A surface that mixes hydrophobic side chains with exposed backbone poses a double problem: a binder must cover the greasy patches while replacing the hydrogen bonds that buried polar groups once made with water. Here that surface belonged to a helix-turn-helix domain-containing protein from Streptomyces.

The target sequence was: MTIAVEPAAPEYVWTANNALVFTPRGMPPASYPVLIHLLGRQEPGGRCLVTHGTLAAEIGITRSKVTRGLQHLAFARMVWKEGNGSYRLSPLIAGFRTPAEQLHAIGAMDDDDRFDHPDFQERYEHQIEQHEEEKRAKAAERQRRLEPPIDLATRRRT

The starting minibinder, of 94 residues, was: SKSELIISFIKNLLQLLILVAYHINDDFDKDDFSKFVKDVIDSIKKKGAKELSKEELRSILSKIAKKLFKGDKEFQKAFIKHFDFKYDRLEKIS

Co-folded model of the target and the binder:
Amino acid sequence: MTIAVEPAAPEYVWTANNALVFTPRGMPPASYPVLIHLLGRQEPGGRCLVTHGTLAAEIGITRSKVTRGLQHLAFARMVWKEGNGSYRLSPLIAGFRTPAEQLHAIGAMDDDDRFDHPDFQERYEHQIEQHEEEKRAKAAERQRRLEPPIDLATRRRT
Amino acid sequence: SKSELIISFIKNLLQLLILVAYHINDDFDKDDFSKFVKDVIDSIKKKGAKELSKEELRSILSKIAKKLFKGDKEFQKAFIKHFDFKYDRLEKIS
């Protein structure tokens, strides 16, 4: 039997654990200052109440760079949006009051949401590829909708 | 003690800088940085960590971030905001 004496000290004040070694290389330059800013402002458990405008102003970058930076942090499964002005740091890197609270939150994660895999870099790159494929599919669909069907009756009216 | 808490906090922030520098700077000199971190921590201990104000600590950490991330003003600014958020929380607890 072990009686845990939880530190009165604030583990959630410190940057989270070794899971930051699973940070992908090659994210947009803005992803890193966005991540660091969010790690600082988080509430216990990793919730970050902040808008893109506030992030942009406080970091000194454009809103579009913030948006792209956050997008790639989501591809890496490190940060995700929970609502307008509300973001969540993964429990793997979020600050908690105790290690036990972090382990509980990690245990509640879906395996697909965890980024602490040896193949984290390939998983991140796959998300980029899927996103680019989605963009190409949407562009092709938009182009098809802009091209008039071949309709000789319609063309003869002009 | 408060001094030990402040030292632990600073070590954690420096570890964070190491992890990010390793990921975004392929030319990052890992051996040089480890020595630099030790020198910074020793300097803070010599002065007495609890005798340093928030502004003095921010200045020290700002100089470190500037050295490690030269030309990346955005990261430097985000790191200093990170320090401010966490230091203010530390003050409320202690």

All structures and outcomes came from computation, not from experiment. The binder's helix 1 lay against target residues including W14, L20 and Y32, while its helix 4 followed the target from Y32 to Q42. Each variant was made from the best design so far, called the baseline. Throughout, mutated residues are the binder's, and the partners they touch are the target's.

The first variant combined L5E and I24L in helix 1. L5 had no steady partner, and I24 rested on target Y32. Against the baseline, predicted binding was far worse. L24 still touched Y32 and E5 found no partner, so the contacts did not explain the loss.

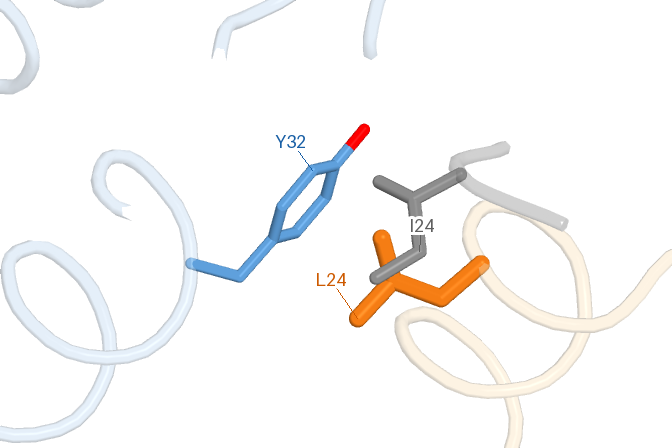
I24L is shown beside target Y32, with the old side chain gray, the new one orange and target residues blue. Each close-up shows one of several predicted models, with close polar atoms joined by dashes; the description keeps to bonds found in a majority of the models.

Next came F9W, L19K and H82Q. F9 had touched target V13, and L19 had touched L20. In helix 4, H82 had packed against I36, L39 and G40 and hydrogen-bonded to the I36 and G40 backbone. Relative to the baseline, this variant was predicted to bind far worse. It could not be placed reliably on the target, leaving the cause open.

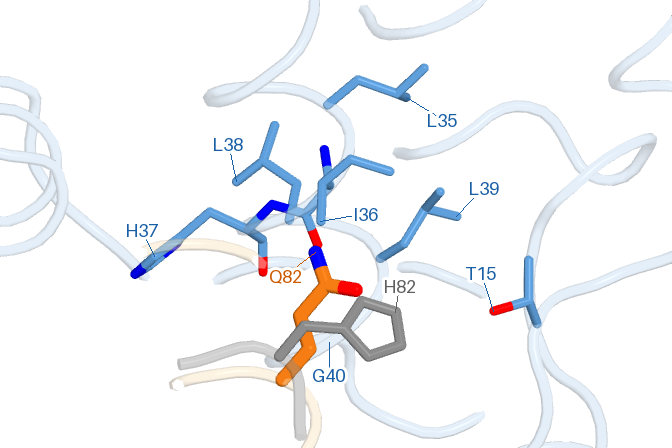
H82Q is overlaid on the earlier design's pose, near target I36, L39 and G40.

I18V and E74I changed a helix 1 residue with no steady partner and a helix 4 glutamate lying against target I61. For this variant, predicted binding improved. I74 touched P33 as well as I61, and a hydrocarbon plausibly suited that nonpolar pair better than a carboxylate, although V18 may have contributed indirectly. Binder L90 also reached target W14, while binder I93 left P10. Both mutations were carried forward.

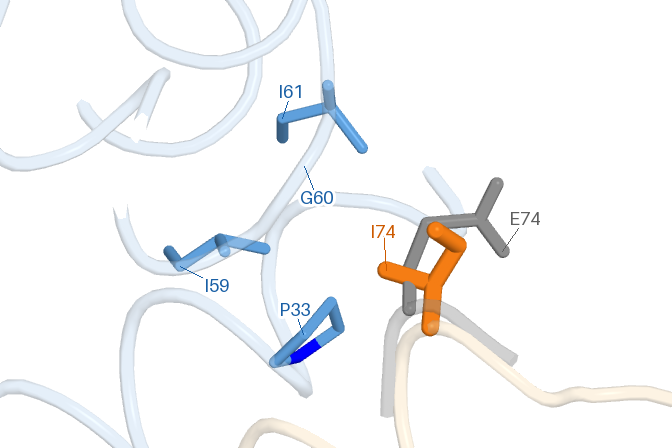
E74I is shown with target P33 and I61.

D31R and S34H altered helix 2, away from the interface, while R89E replaced a helix 4 arginine that touched target Y12 and bonded to the Q42 backbone. The computed result was far worse binding. E89 hydrogen-bonded to Y12 but lost Q42, perhaps because a carboxylate cannot replace arginine as a hydrogen-bond donor.

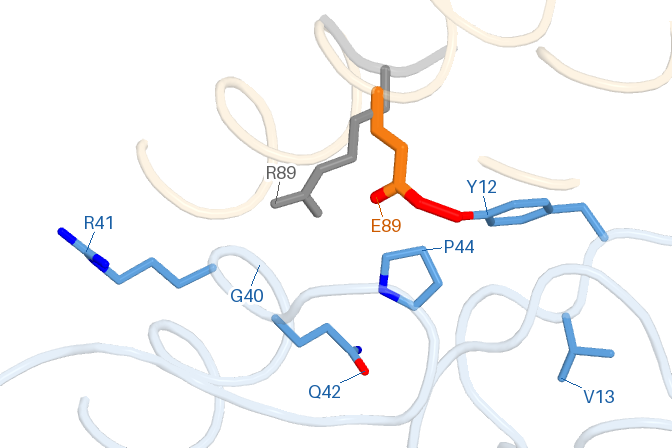
R89E is shown with target Y12 and Q42.

S34P came with K86N and L90M in helix 4. K86 had bonded to target T15 and touched G40, and L90 had met W14. Relative to the baseline, binding was expected to be much weaker. No dependable pose emerged. Proline may have disrupted helix 2, but the interface mutations were suspects too.

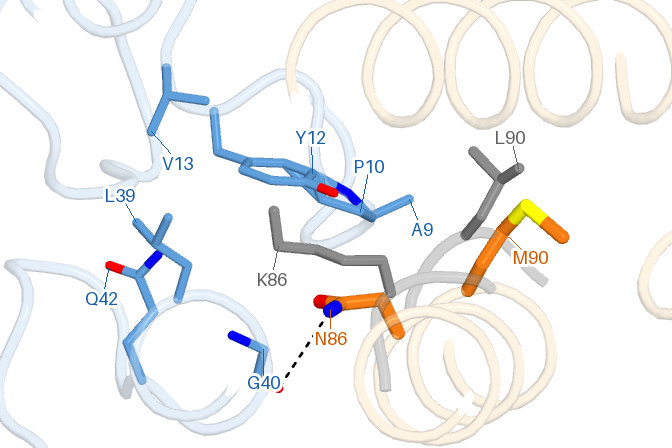
K86N and L90M are shown near target Y12, L39 and G40.

L16I and F85I changed a helix 1 leucine on target I36 and L39 and a helix 4 ring spanning H37, G40 and R41. For this pair, modelled binding deteriorated sharply. I16 met N17 and L20 instead, and I85 lost H37. Both stayed hydrophobic, which suggested that shape and reach mattered.

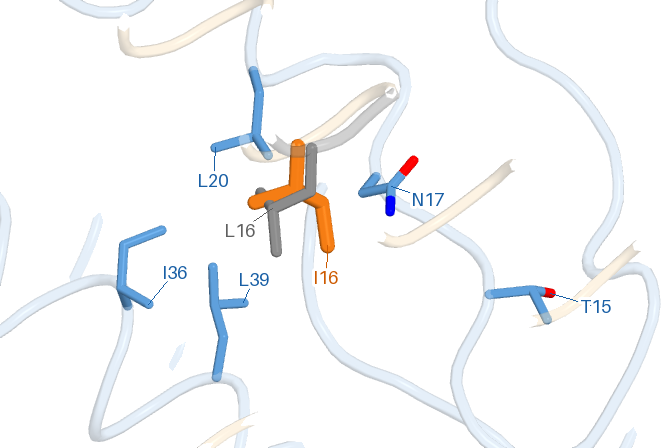
L16I is shown among target N17, L20, I36 and L39.

F9M, F75P and K77F followed. In this baseline F9 lay on target W14, while in helix 4, F75 covered Y32, P33 and I36 and K77 grazed A57 through I59. The prediction was worse binding. M9 lost its contact, and P75 and F77 only brushed the target. Trading a broad ring for helix-straining proline was a plausible cause.

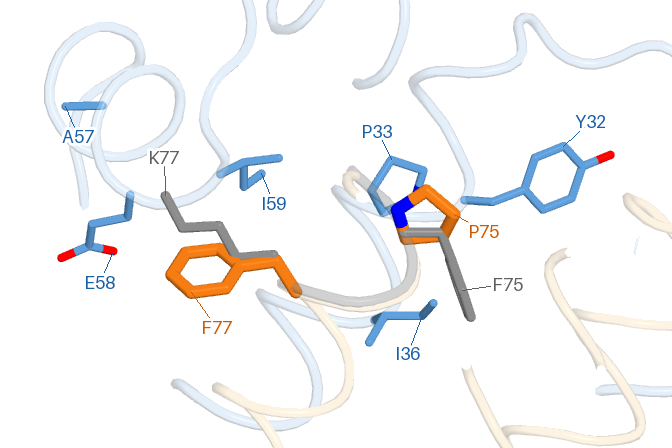
F75P and K77F are shown with target Y32, P33, I36, E58 and I59.

N12T was paired with R89Q. In helix 1, N12 had touched target W14 and bonded to T15 and N17, while R89 held Y12 and Q42. Relative to the baseline, predicted binding was far weaker. T12 kept only W14, and Q89 had no steady partner. Lost hydrogen bonds at either position could have been responsible.

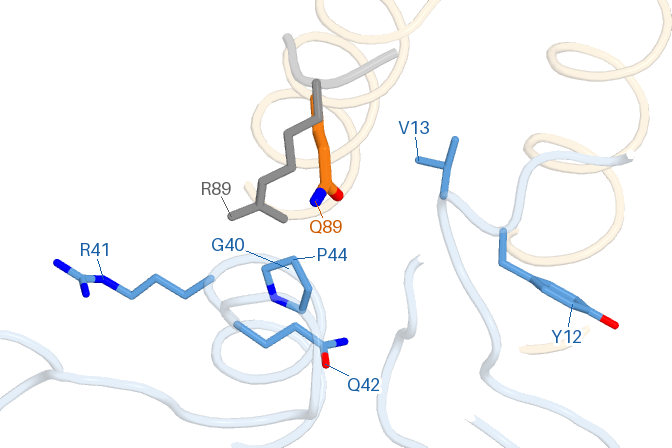
R89Q is shown with target Y12 and Q42.

F9A, I24L and H82L altered the side chains on target W14, Y32 and the I36 to G40 turn, respectively. For this variant, computed binding fell steeply. The binder shifted, A9 lost W14, and L24 added P29. L82 touched only L39. Its side chain could not hydrogen-bond to the backbone, which may have contributed.

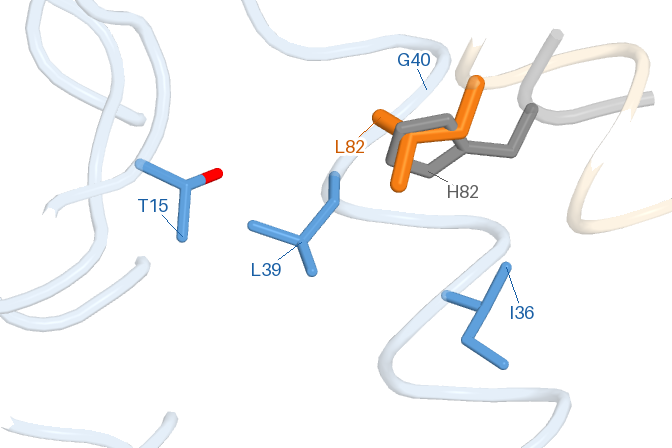
H82L is shown with target I36, L39 and G40.

Y22A, I64A and H82N changed a helix 1 tyrosine that skimmed target R25, a helix 3 residue off the interface, and the histidine bonded to I36 and G40. Modelled binding came out far worse. A22 still skimmed R25, and N82 kept the I36 bond but lost the G40 bond and L39 contact. Binder R89 and L90 also lost links to Q42 and W14. The two alanines might have loosened the binder's own packing.

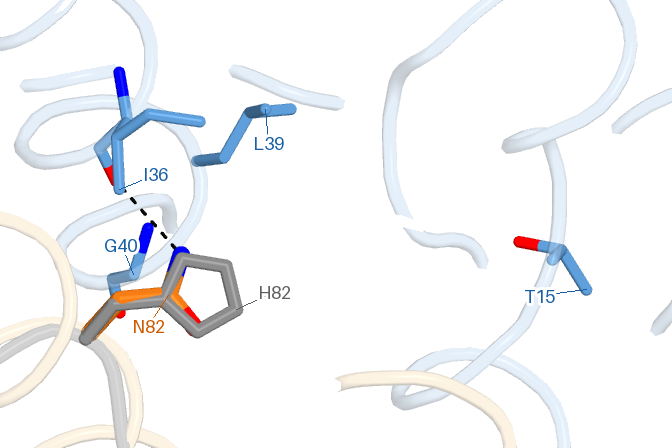
H82N is shown with target I36, L39 and G40.

H82N then appeared with H23K, at a helix 1 histidine that bonded to the target T23 backbone and touched Y32. Relative to the baseline, predicted binding was about the same, and neither mutation was kept. K23 bonded to the backbone of both V21 and T23, while N82 again bonded only to I36. Either asparagine was tolerable or lysine offset its cost.

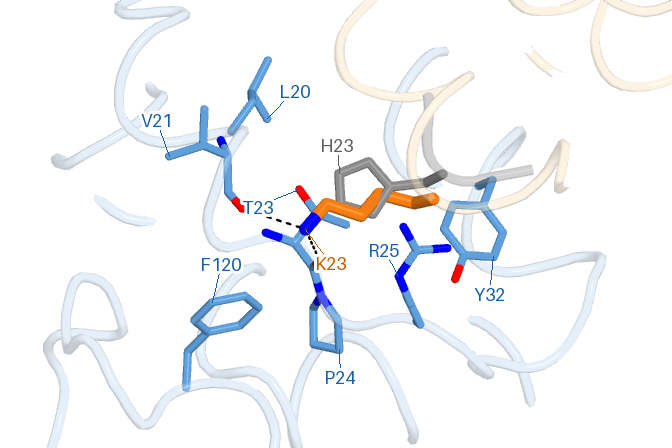
H23K is shown with target V21, T23 and Y32.

F85N and K86L replaced the ring over target H37, G40 and R41 and the lysine bonded to T15. For this variant, expected binding deteriorated greatly. No reliable placement was found, though the result fitted the idea that position 85 needed a broad nonpolar face.

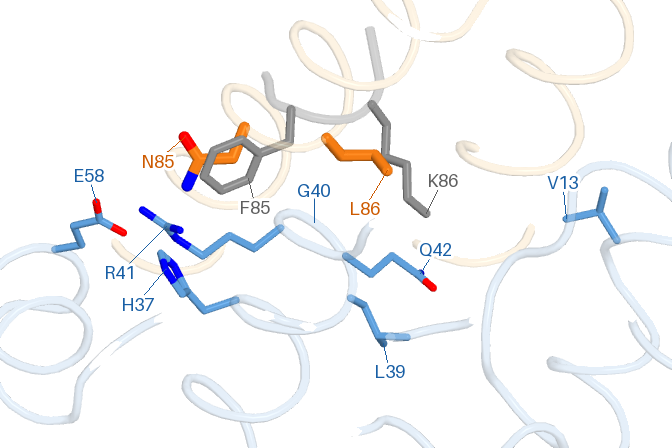
F85N and K86L are shown with target H37, G40 and R41.

F9M and L19S changed helix 1 residues resting on target W14 and on N17 and L20, respectively. The computed outcome was roughly equivalent binding, so the baseline stayed. M9 kept W14, S19 kept only L20, and binder K86 gained a bond to the L39 backbone. Both positions seemed to allow some latitude.

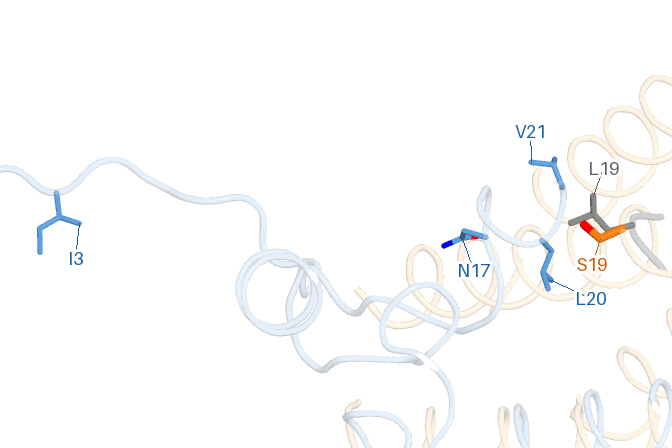
L19S is shown with target N17, L20 and V21.

N12D, I24F and H82N revisited the asparagine bonded to target T15 and N17, the isoleucine on Y32, and the histidine on I36 and G40. Relative to the baseline, the variant was predicted to bind far worse. D12 touched W14 and T15 without either hydrogen bond, F24 stayed on Y32, and N82 behaved as before. Aspartate lacks asparagine's side-chain donor, a possible reason that this combination could not isolate.

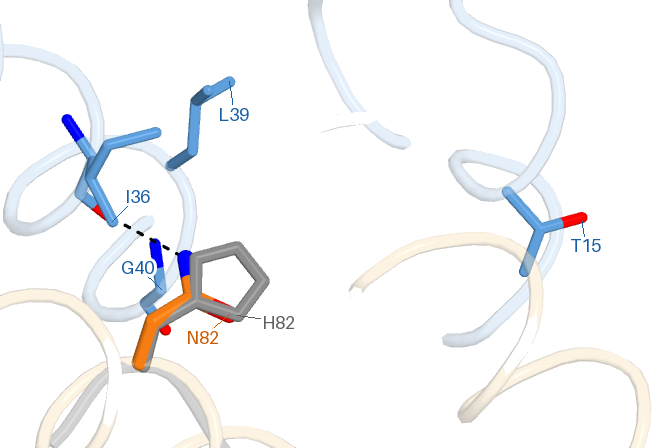
H82N is shown near target T15, I36 and G40.

L19I, H23K and K86R changed the residues on target N17 and L20, on T23 and Y32, and on T15 and G40, respectively. For this variant, predicted binding improved. I19 added V21, and K23 bonded to the V21 and T23 backbone and, through its own backbone, to R25. R86 gave up the T15 bond but lay against W14 and G40. Wider packing and an amine able to reach two carbonyls probably helped, though no single mutation could be credited. All three entered the baseline.

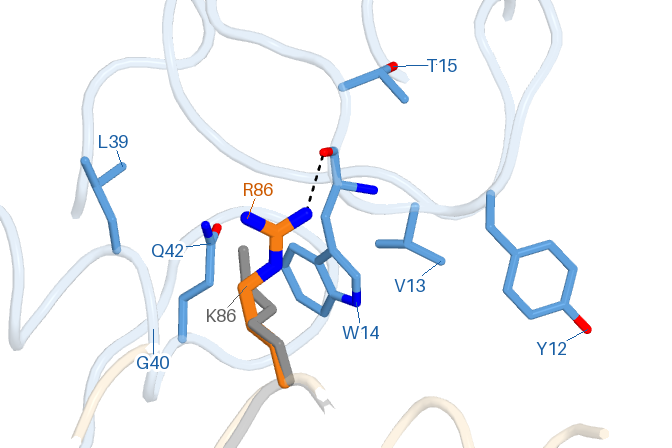
K86R is shown with target W14, T15 and G40.

F75A, F79Y and L90K all fell in helix 4. F75 had covered target Y32, P33 and I36, F79 had touched I36, and L90 now lacked a steady partner. Against the new baseline, predicted binding was far worse. The binder moved, A75 lost contact, and Y79 and K90 merely grazed I36 and Y12. As with proline, removing the ring at 75 likely uncovered the hydrophobic patch.

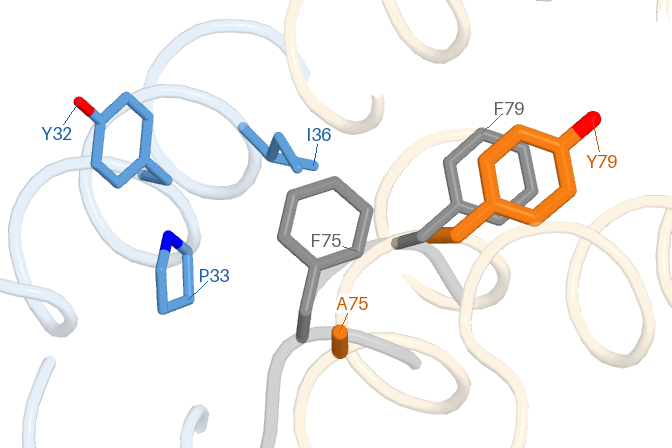
F75A and F79Y are shown with target Y32, P33 and I36.

F79N, H82Y and R86F replaced the ring on target I36, the backbone-bonding histidine, and the arginine on W14 and G40. Relative to the baseline, modelled binding was far weaker. There was no trustworthy pose, so lost packing at 79 and crowding at 82 remained conjectures.

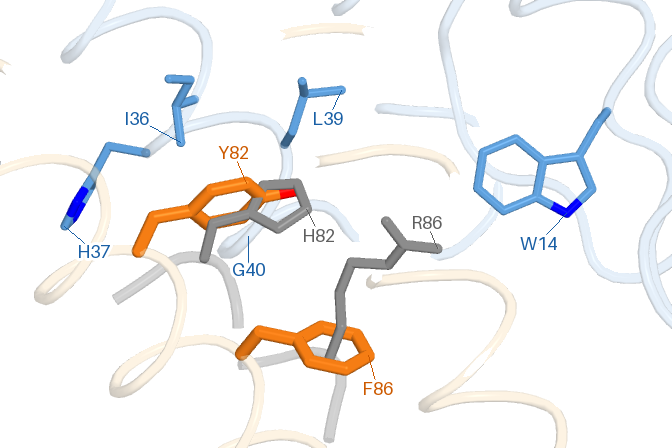
H82Y and R86F are shown with target W14, I36 and G40.

The best design overall carried I18V, L19I, H23K, E74I and K86R. It had a confidently modelled interface and was predicted to bind better than the start.

Its sequence was: SKSELIISFIKNLLQLLVIVAYKINDDFDKDDFSKFVKDVIDSIKKKGAKELSKEELRSILSKIAKKLFKGDKIFQKAFIKHFDFRYDRLEKIS

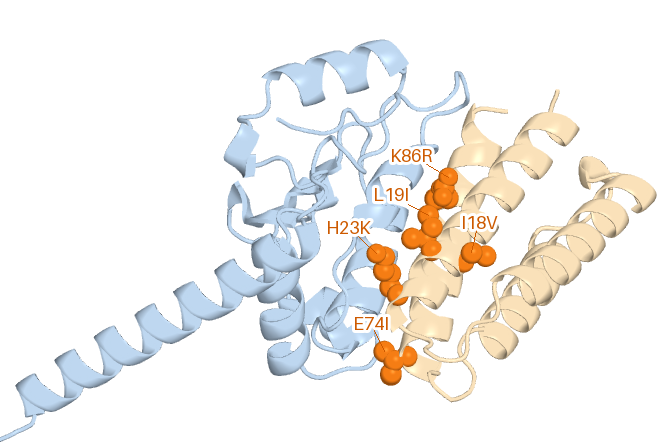
The whole final complex is shown with the target pale blue, the binder pale orange and the mutated side chains as orange spheres.

The predictions favored a hydrophobic center edged with hydrogen-bond donors, though every position was judged alongside other mutations. In the center, binder L16, F75 and F79 covered target I36, with isoleucines at 24 against Y32, at 74 against P33 and I61, and at 19 against L20 and V21. An aromatic ring at binder 85 spanned H37 to R41, and arginine at 86 lay on W14. The favored polar residues were binder N12 near T15 and N17, with K23, H82 and R89 bonding to target backbone. Positions 9 and 19 appeared to tolerate some change. The predictions argued against removing the rings at 75 and 85, replacing N12, I24 or R89, putting proline in helices, or exchanging H82, where only asparagine ever appeared without a clear loss.